# Substitutions in a minibinder against a Bacteroidota O-acetyltransferase

The starting design is a helical minibinder of 84 residues, and prediction finds no confident way to seat it on its target, an O-acetyltransferase from Bacteroidota.

Starting design: GKEEYQAMLKVIEIMIKGPMKLLKEAKKSKTKKVLFDFVMESITEYKKLYEKMFDGDEELDDEARDRLTPIVDEALEDLKRESN

Target, possibly a single domain of the enzyme: MKTGLVLSGGGARCIAHLGLLHGLEEMNIRPGVISGVSAGALIGALYAAGNSALKILEMVKEHSSFSVLKTVLSPVGLFSSAGIREVLRSAIPVDDFGALQIPLYVTATDLDSGVSATFSKGPLFETVVSSTAVPGIFQPVNINGLYYVDGGVLDNLPASCIRDKCDKLIGSHVNKLYPHKPKKWGRLEVMEKCFHLAIGHTVLINSLLCDVFVEPYLGGYTMFETKYADKIFEAGYLAVMEKRETIASWNQSS

Predicted complex (target, then binder):
């Protein structure tokens, strides 16, 4: 039985994916294929390279004291492209999808054609970087002459690309829209709201493809704040553990 | 700067057009109905919100309005026609 795992974007809220992965480790469940978008792709790549959920959490916390990680998981919850490359290089020795221990699919948005693009082979780091390039905050990333932005724009739970590559599929969505009224509506606040609204469309559809859909309550945390890392991790862990009986039933044969 | 603003407008356009395409491609009636309701709500919210993007640079604000308003209005009209 092969388990697939889909990791949504959500900036700093993606630390909840590590709580979910830690819960799966305790259940002796290792994903046989991973799909990720935005910060979910970053976490997916680090995990697919062979790092435990707790080791990745340590990396996130350790790098939060460097200016690079503060950019990614601090005030905007996202990196400069150089910072994401540094995290990837420090934790992943070979810049190629084929060197990963677990097959990984990364989703980005092709800005020129306006469609989702899915990557699963070739150079890894630029693809992950392109998947995290939030429009209006970061520049689009050029890959082979085409420009890409954050994959969450069109597909923030990219389940369809791995549905047929696993027997059971777990979806982890960490960016549920909650009512949020800023003190004033500036350009940045409006862009954040629009992005959250856009994210929901594909999550609705793709959650129906999942055999288990995990959506922790993270309403007290923005996707731009990392100071609550342990609490976000715990929320993800508790959320997957609520599905423990269902997930455990997948390994029980007659 | 102006280049980042133009990229932002293009992304908003994609965020409007992408769900409309997804809705046209949906074939199962239950899935299409649920998606329709969500897309209608989202496009309606986009219309309310994009005017709040403007920060007092009238040239850029006018360009955004001229570019986005027809796209939003066409999407809403298409959705209303499909509901009938």
């Amino acid at each position: 039985m092969k388990t697939g795992l889909v990791l949504s974007g959500g900036g700093a809220r993606c630390i909840a994916h590590l709580g979910l992965l830690h819960g799966l480790e305790e259940m002796n469940i290792r994903p046989g294929v991973i799909s990720g978008v935005s910060a979910g792709a970053l976490i997916g790549a680090l995990y697919a390279a062979g790092n435990s959920a707790l080791k990745i959490l340590e990396m996130v916390k350790e790098h939060s004291s460097f200016s690079v990680l503060k950019t990614v998981l601090s005030p905007v919850g996202l990196f400069s492209s150089a910072g994401i490359r540094e995290v990837l290089r420090s934790a992943i020795p070979v810049d190629d999808f084929g060197a990963l221990q677990i097959p990984l699919y990364v989703t980005a948005t092709d800005l020129d054609s306006g469609v989702s693009a899915t990557f699963s082979k070739g150079p890894l780091f630029e693809t992950v970087v392109s998947s995290t390039a939030v429009p209006g905050i970061f520049q689009p990333v050029n890959i082979n002459g085409l420009y890409y932005v954050d994959g969450g724009v069109l597909d923030n739970l990219p389940a369809s690309c791995i549905r047929d590559k696993c027997d059971k599929l777990i979806g982890s969505h960490v960016n549920k829209l909650y009512p949020h009224k800023p003190k004033k509506w500036g350009r940045l606040e409006v862009m954040e709201k629009c992005f959250h609204l856009a994210i929901g469309h594909t999550v609705l559809i793709n959650s129906l493809l999942c055999d288990v859909f995990v959506e922790p309550y993270l309403g007290g945390y923005t996707m731009f704040e990392t100071k609550y890392a342990d609490k976000i991790f715990e929320a993800g862990y508790l959320a997957v553990m609520e599905k423990r009986e269902t997930i455990a039933s997948w390994n029980q044969s007659s | 700067g102006k280049e980042e603003y133009q990229a932002m407008l293009k992304v908003i356009e994609i965020m409007i057009k992408g769900p409309m395409k997804l809705l046209k491609e949906a074939k199962k009636s239950k899935t299409k109905k649920v998606l329709f309701d969500f897309v209608m709500e989202s496009i309606t919210e986009y219309k309310k919100l994009y005017e709040k993007m403007f920060d007092g640079d009238e040239e850029l604000d006018d360009e955004a309005r001229d570019r986005l308003t027809p796209i939003v209005d066409e999407a809403l009209e298409d959705l209303k026609r499909e509901s009938n």

All structures here are computed, and the outcomes are judged from their interfaces rather than measured. Each step makes substitutions in the running best binder and is compared with it.

## p.Ile14Tyr/p.Met15Leu/p.Phe38Ile/p.Tyr46Ser

With these substitutions in the first two helices, the binder scores below the starting design. Neither version has a confident pose, so contacts cannot explain the difference. The starting design remains the running best.

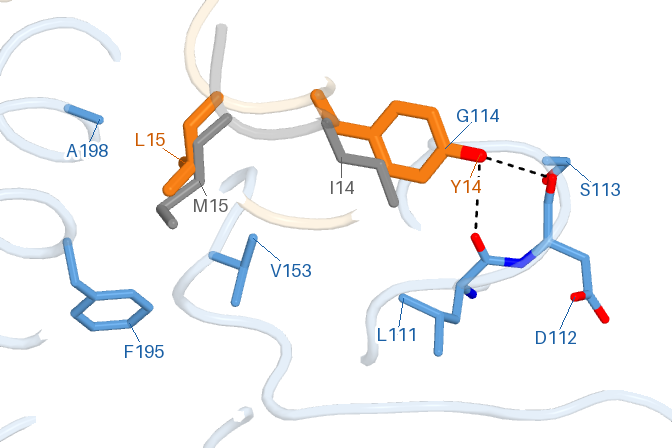
Binder p.Ile14Tyr/p.Met15Leu near target Leu111, Gly114, Val153 and Phe195, with old side chains gray, new ones orange and target residues blue. These views use one predicted model apiece and draw its polar contacts as dashes; the text goes by what most predictions agree on, which may be fewer bonds.

## p.Pro19Ser/p.Thr31Val

Changing the first helix and the loop after it greatly improves predicted binding. A confident pose appears, in which binder Ser19 packs against and hydrogen-bonds to target His201, while binder Val31 rests on target Leu208. Removing proline probably regularizes the helix, and valine suits a leucine neighbour better than polar threonine does. Their contributions are not separated, and both enter the running best.

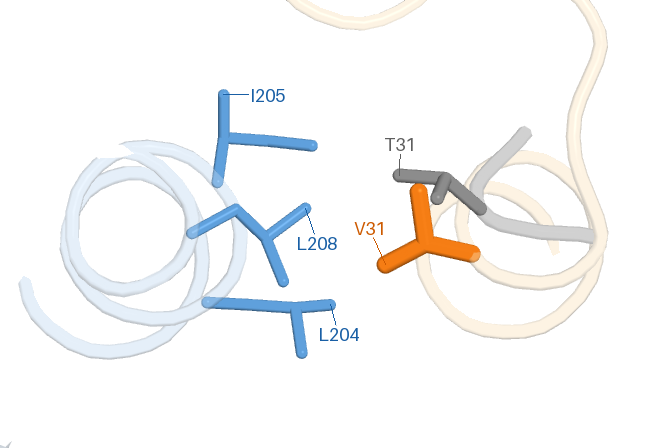
Binder p.Thr31Val near target Leu204, Ile205 and Leu208, with the old binder superposed on the new pose.

## p.Val11Gln/p.Leu35Ser

When a hydrophobic residue in each of the first two helices turns polar, the modelled interface deteriorates sharply. Binder Val11 packs against target Pro135, Val153 and Met191, and binder Leu35 against target His201, Leu204 and Ile205; the variant has no confident pose. Either polar replacement could be costly against these largely nonpolar patches. Neither is kept.

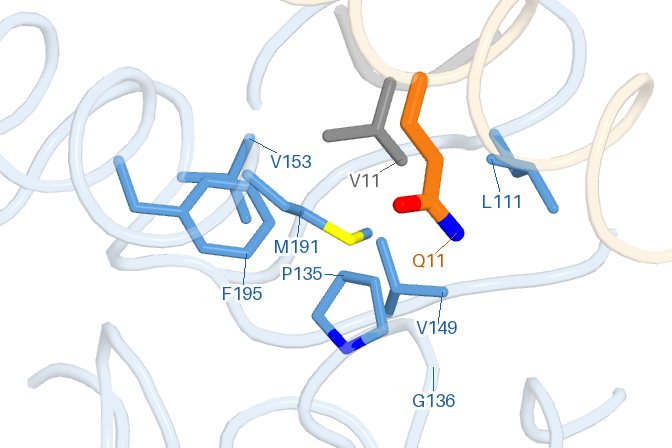
Binder p.Val11Gln among target Pro135, Val153 and Met191.

## p.Phe38Leu/p.Asp55Glu/p.Leu60Met

These substitutions in the second helix, following loop and third helix leave predicted binding essentially unchanged. Binder Phe38 lies against target Gly200 and His201, whereas Leu38 makes a backbone hydrogen bond to His201. Binder position 55 stays clear of the target, position 60 loses a marginal touch on target Arg187, and binder Glu45 gains packing on target Leu197. Gains and losses may cancel, and the running best stands.

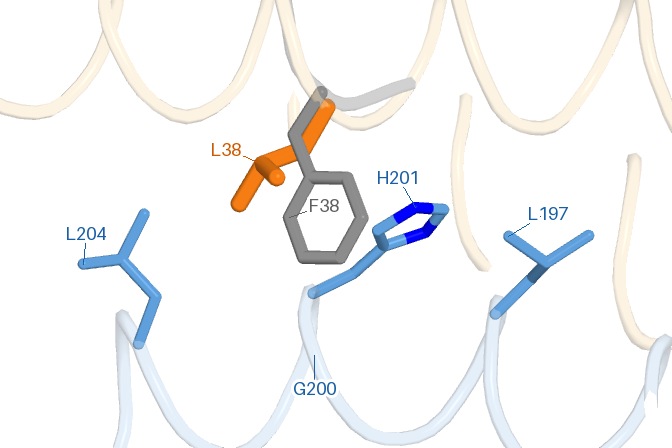
Binder p.Phe38Leu beside target Gly200 and His201.

## p.Lys10Ala/p.Tyr46Trp

Shortening a first-helix lysine while enlarging a second-helix aromatic has a negative predicted effect. Binder Ala10 loses the lysine's packing on target Leu111. Binder Trp46 keeps tyrosine's hydrogen bond to the target Cys194 backbone and its packing on Cys194 and Leu197, adding Ala198 and His201. Broader contact thus need not mean a better design, though either substitution could be responsible. Both are discarded.

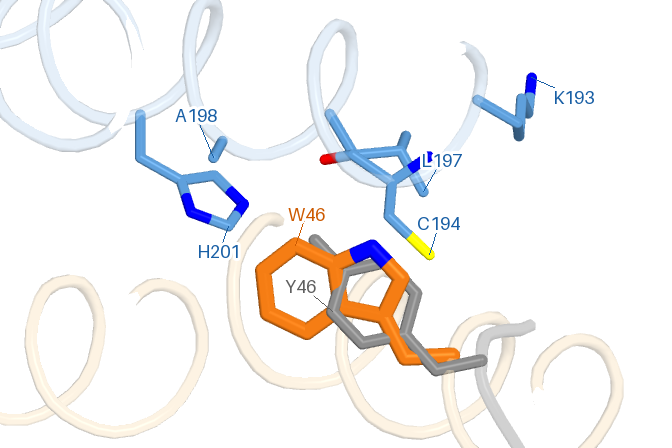
Binder p.Tyr46Trp near target Cys194, Leu197, Ala198 and His201.

## p.Leu22Val/p.Val31Thr

A shorter first-helix side chain, paired with a return to threonine in the loop, scores far below the running best. Binder Leu22 packs against target His201, Thr202 and Ile205, which Val22 only grazes. Binder Thr31 still meets target Leu208, but is more polar. Lost reach and a poorer hydrophobic match plausibly outweigh new contacts from binder Tyr46 and Leu49, and the pair is dropped.

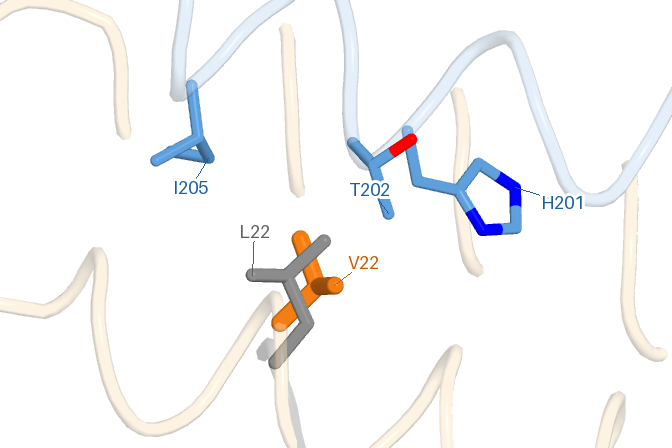
Binder p.Leu22Val facing target His201, Thr202 and Ile205.

## p.Ile14Val/p.Glu58Ala

Trimming side chains in the first and third helices reduces predicted binding. Binder Val14 retains isoleucine's contacts with target Gly114 and Leu154 but no longer reaches Leu111. Binder position 58 has no stable target contact in either form, so the missing methyl group at 14 is the likelier cause. The running best is retained.

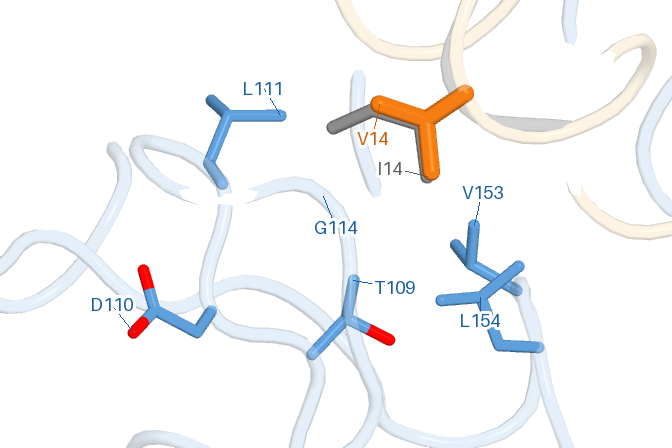
Binder p.Ile14Val near target Leu111, Gly114 and Leu154.

## p.Asp55Glu/p.Leu60Met/p.Glu63Ile

With these substitutions in the third helix and preceding loop, the modelled interface improves. None of the new side chains holds a target contact, and binder position 60 again loses its brush with target Arg187. Elsewhere, binder Glu45 gains packing on target Leu197, binder Phe54 meets target Arg187, and binder Tyr46 hydrogen-bonds to the target Ala198 backbone. This suggests an indirect adjustment of the second helix. All are carried forward.

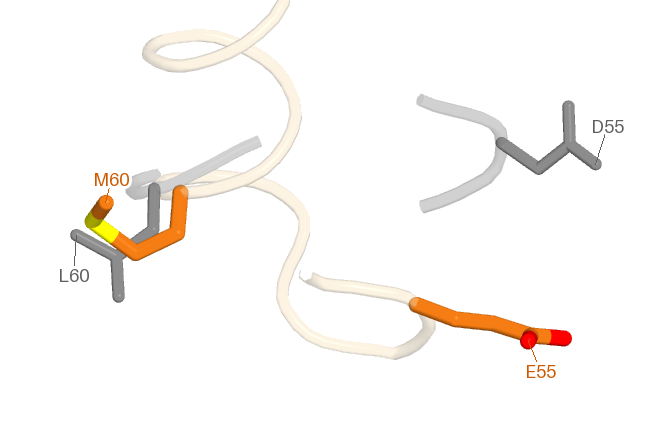
Binder p.Asp55Glu/p.Leu60Met, with the old binder superposed on the new pose and no target residue close enough to draw.

## p.Phe38Leu/p.Lys48His

This second-helix pair scores about level with the running best. Binder Leu38 exchanges phenylalanine's packing on target Gly200 and His201 for glancing contact with His201 and Leu204, while binder position 48 stays off the target. The aromatic ring appears dispensable in this setting, but the pair brings no gain and is not adopted.

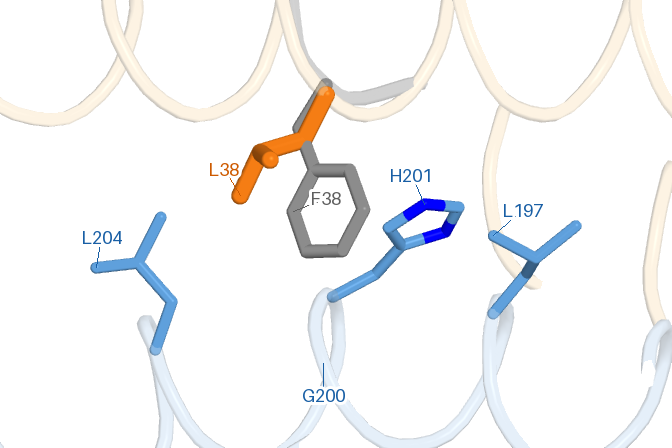
Binder p.Phe38Leu near target Gly200, His201 and Leu204.

## p.Val11Ile/p.Ile12Leu/p.Ile14Val/p.Val31Met

The predicted effect of these hydrophobic exchanges in the first helix and following loop is strongly negative. The confident pose disappears, including the packing of binder Val11 on target Pro135, Val153 and Met191, Ile12 on target Met191 and Cys194, Ile14 on the target's Leu111 patch, and Val31 on target Leu208. Every replacement is nonpolar, suggesting that shape matters too. The set is rejected.

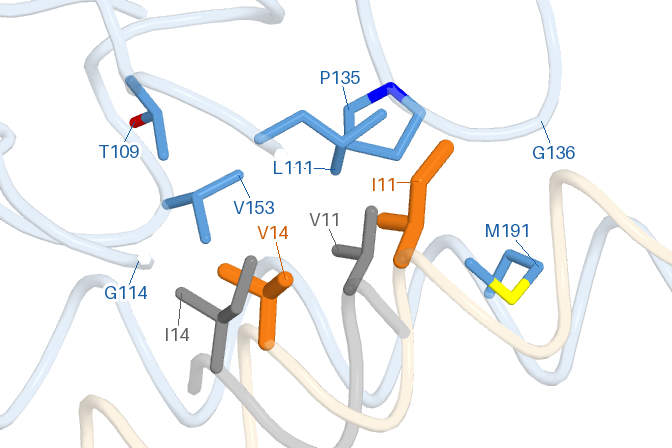
Binder p.Val11Ile/p.Ile14Val near target Leu111, Gly114, Pro135 and Val153.

## p.Asp62Lys

Reversing a charge in the third helix improves predicted binding. Neither aspartate nor lysine contacts the target steadily, so contacts do not explain the gain. Lysine may favor the helix or ease repulsion in this acidic stretch of the binder. It joins the running best.

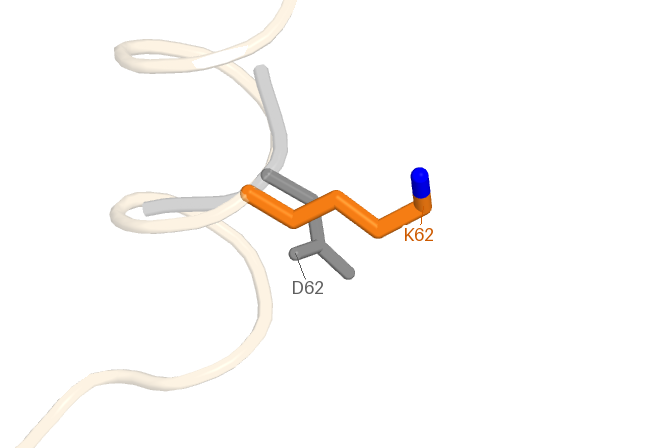
Binder p.Asp62Lys, with no target residue close enough to draw.

## p.Ile12Trp/p.Met15Ile/p.Phe38Asn/p.Lys52Tyr

After these substitutions across the first two helices, the modelled interface deteriorates markedly. Binder Trp12 adds contact with target Val190, and binder Tyr52 packs on target Trp185 as lysine does. However, binder Ile15 loses methionine's contacts with target Cys194 and Phe195, and binder Asn38 only skims target His201 and Leu204. Packing by binder Ser19 and Phe54 also goes. These scattered losses suggest a poorer overall fit, and nothing is kept.

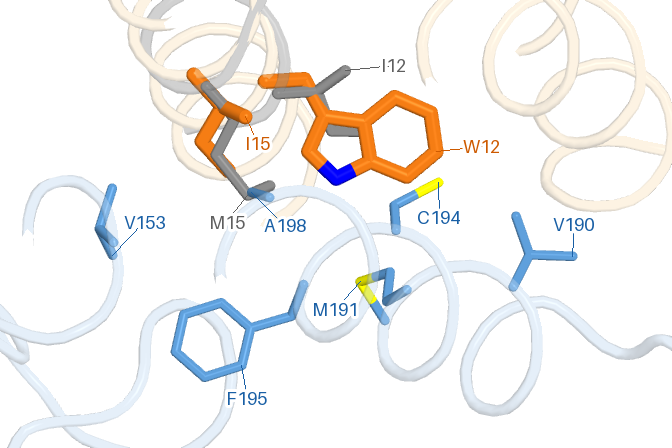
Binder p.Ile12Trp/p.Met15Ile near target Val190, Met191, Cys194 and Phe195.

## p.Phe38Leu/p.Val39Ile

Exchanging these second-helix neighbours greatly reduces predicted binding. Both still pack on target His201, though binder position 38 loses target Gly200. Binder Met8 even gains contact with target Arg187, and binder Lys10 hydrogen-bonds to the target Leu111 backbone. Contacts poorly explain so large a drop; since Leu38 is tolerated in earlier steps, Ile39 or the combination may be at fault. The running best stays.

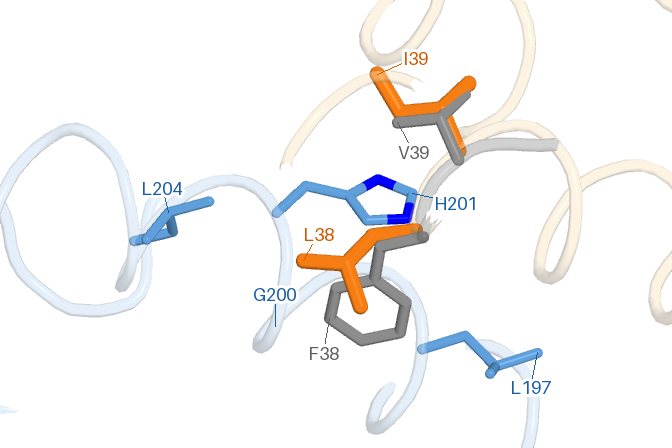
Binder p.Phe38Leu/p.Val39Ile beside target Gly200 and His201.

## p.Phe38Leu/p.Val39Ile/p.Thr44Ile

The same pair with a further second-helix isoleucine scores below the running best. Binder Leu38 makes only faint contact with target His201 and Leu204; binder Ile39 still packs on His201, but Ser19 no longer does. Binder Met8 again meets target Arg187. The milder deficit suggests that binder Ile44 helps indirectly, as it has no stable target contact. This set is also discarded.

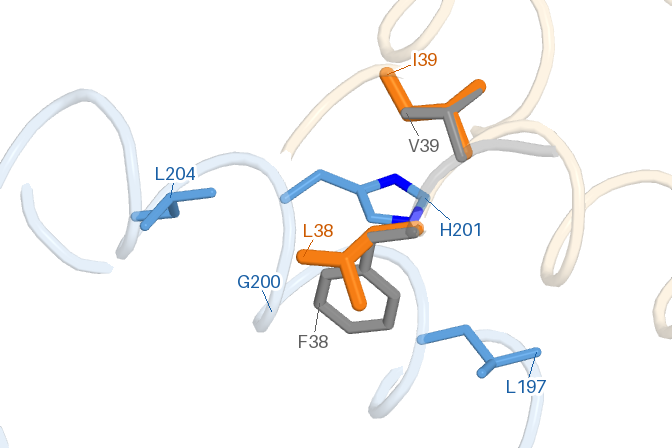
Binder p.Phe38Leu/p.Val39Ile near target His201 and Leu204.

## p.Ile14Glu/p.Leu49Ile/p.Met53Arg

Introducing charges into the first two helices, along with a leucine-to-isoleucine exchange, has a severely negative predicted effect. No confident pose remains. In the running best, binder Ile14 covers target Leu111, Gly114 and Leu154, Leu49 covers target Trp185, Val190, Lys193 and Cys194, and Met53 covers target Arg187, Val190 and Met191. Burying charge here is probably costly, and binder Arg53 could repel target Arg187. None is retained.

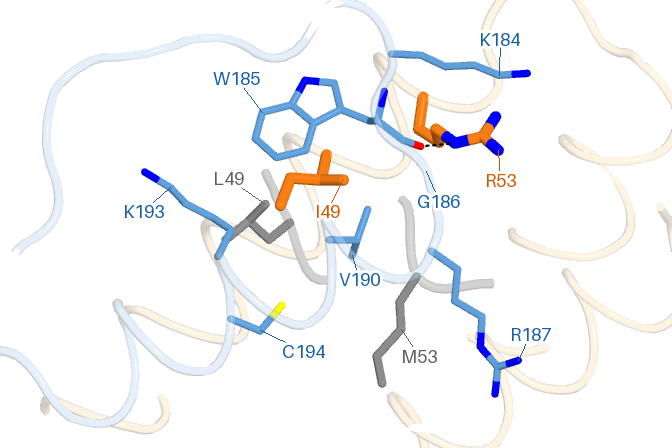
Binder p.Leu49Ile/p.Met53Arg near target Trp185, Arg187, Val190 and Lys193.

## p.Leu9Ile/p.Lys32Tyr/p.Val39Ile/p.Thr44Ile

This combination across the first two helices scores above the running best. Binder Ile39 packs on target His201 just as valine does, and the other positions lack stable target contacts, leaving the gain unexplained. Ile39 is evidently acceptable here, beside binder Phe38, which hints that the earlier losses depend on its pairing with Leu38. The whole set is carried forward.

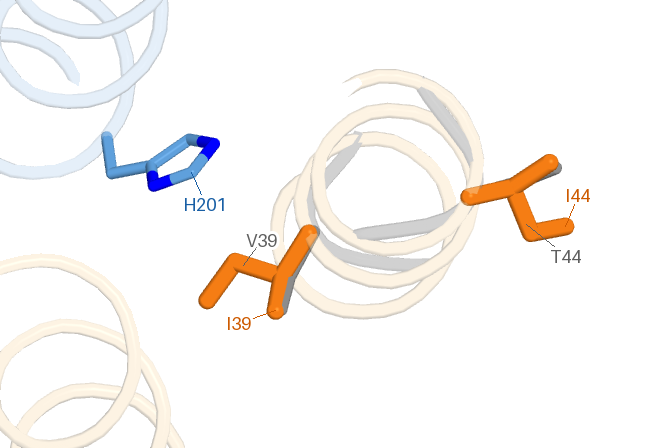
Binder p.Val39Ile/p.Thr44Ile with target His201.

## p.Met15Lys/p.Tyr46Trp/p.Asp57Ala

Predicted binding is sharply reduced by these substitutions in the first two helices and the following loop. Binder Lys15 hydrogen-bonds to the target Val153 backbone but gives up packing on Cys194 and Phe195. Binder Trp46 still packs, yet loses tyrosine's hydrogen bonds to the target Cys194 and Ala198 backbone. Binder position 57 stays off the target. Buried charge and lost hydrogen bonds probably outweigh new packing by binder Lys10 and Val34, and the set is dropped.

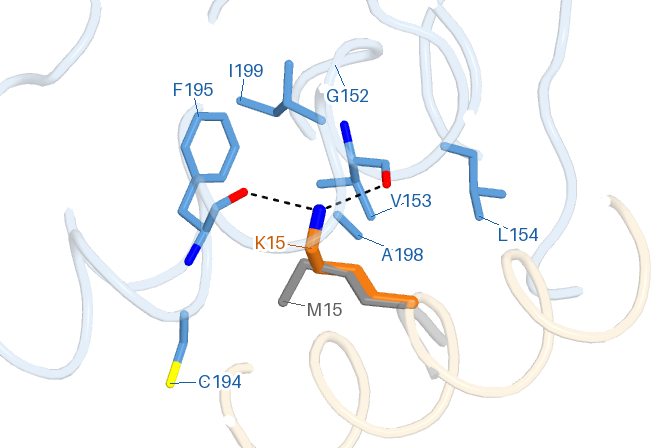
Binder p.Met15Lys near target Val153, Cys194, Phe195 and Ala198.

## p.Glu4Asp/p.Met15Leu/p.Ser42Phe

With these substitutions in the first two helices, the modelled interface deteriorates drastically. The confident pose is lost. Binder Glu4 only brushes target Gly136, but Met15 packs on target Cys194, Phe195 and Ala198, and Ser42 touches target Leu197 while hydrogen-bonding to His201. Phenylalanine cannot supply that side-chain bond and may crowd the site, while branched leucine may fit less well than flexible methionine. The running best stands.

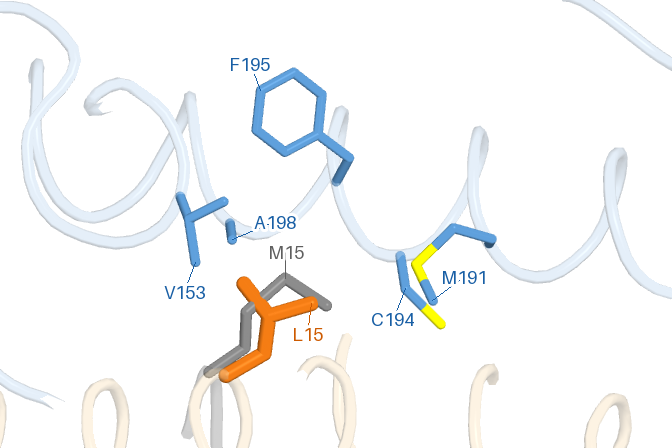
Binder p.Met15Leu near target Cys194, Phe195 and Ala198.

## The final design

The overall best carries p.Leu9Ile/p.Pro19Ser/p.Thr31Val/p.Lys32Tyr/p.Val39Ile/p.Thr44Ile/p.Asp55Glu/p.Leu60Met/p.Asp62Lys/p.Glu63Ile. It scores far above the starting design and has a confident predicted interface.

Final sequence: GKEEYQAMIKVIEIMIKGSMKLLKEAKKSKVYKVLFDFIMESIIEYKKLYEKMFEGDEEMDKIARDRLTPIVDEALEDLKRESN

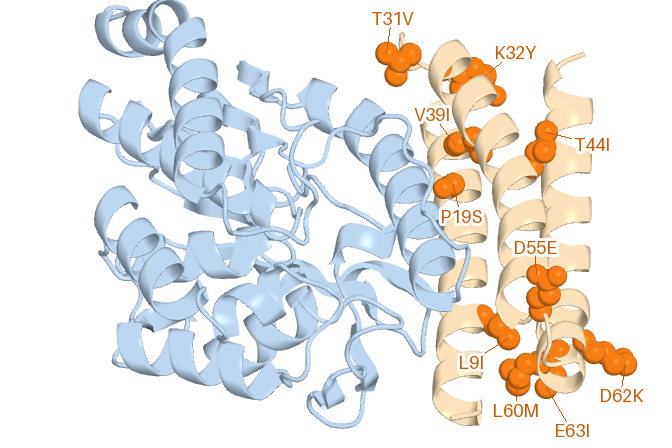
The final complex, with the target pale blue, the binder pale orange and side chains that differ from the start as orange spheres.

## What this target wants from a binder

The predictions favor two binder helices laid against the target's largely helical surface from Arg187 to Leu208. Because most substitutions come in groups, individual preferences are inferences.

Well-fitted hydrophobic side chains carry most of the interface. Binder Val11, Ile12 and Ile14 cover target Pro135, Val153, Met191 and Leu111, while Met15 reaches target Cys194 and Phe195. Binder Leu22, Val31 and Leu35 cover target Leu204, Ile205 and Leu208, and binder Leu49 and Met53 pack around target Val190.

Polar groups are favored where they have partners: small serines at binder positions 19 and 42 for target His201, and Tyr46 for the target Cys194 and Ala198 backbone. Binder Phe38 is the safer choice beside Ile39.

The predictions argue against proline at binder position 19, polar or charged residues in the hydrophobic patches, shortening positions 14 or 22, replacing Met15, and enlarging positions 42 or 46. Positions away from the target, such as binder Lys62, can also improve predicted binding.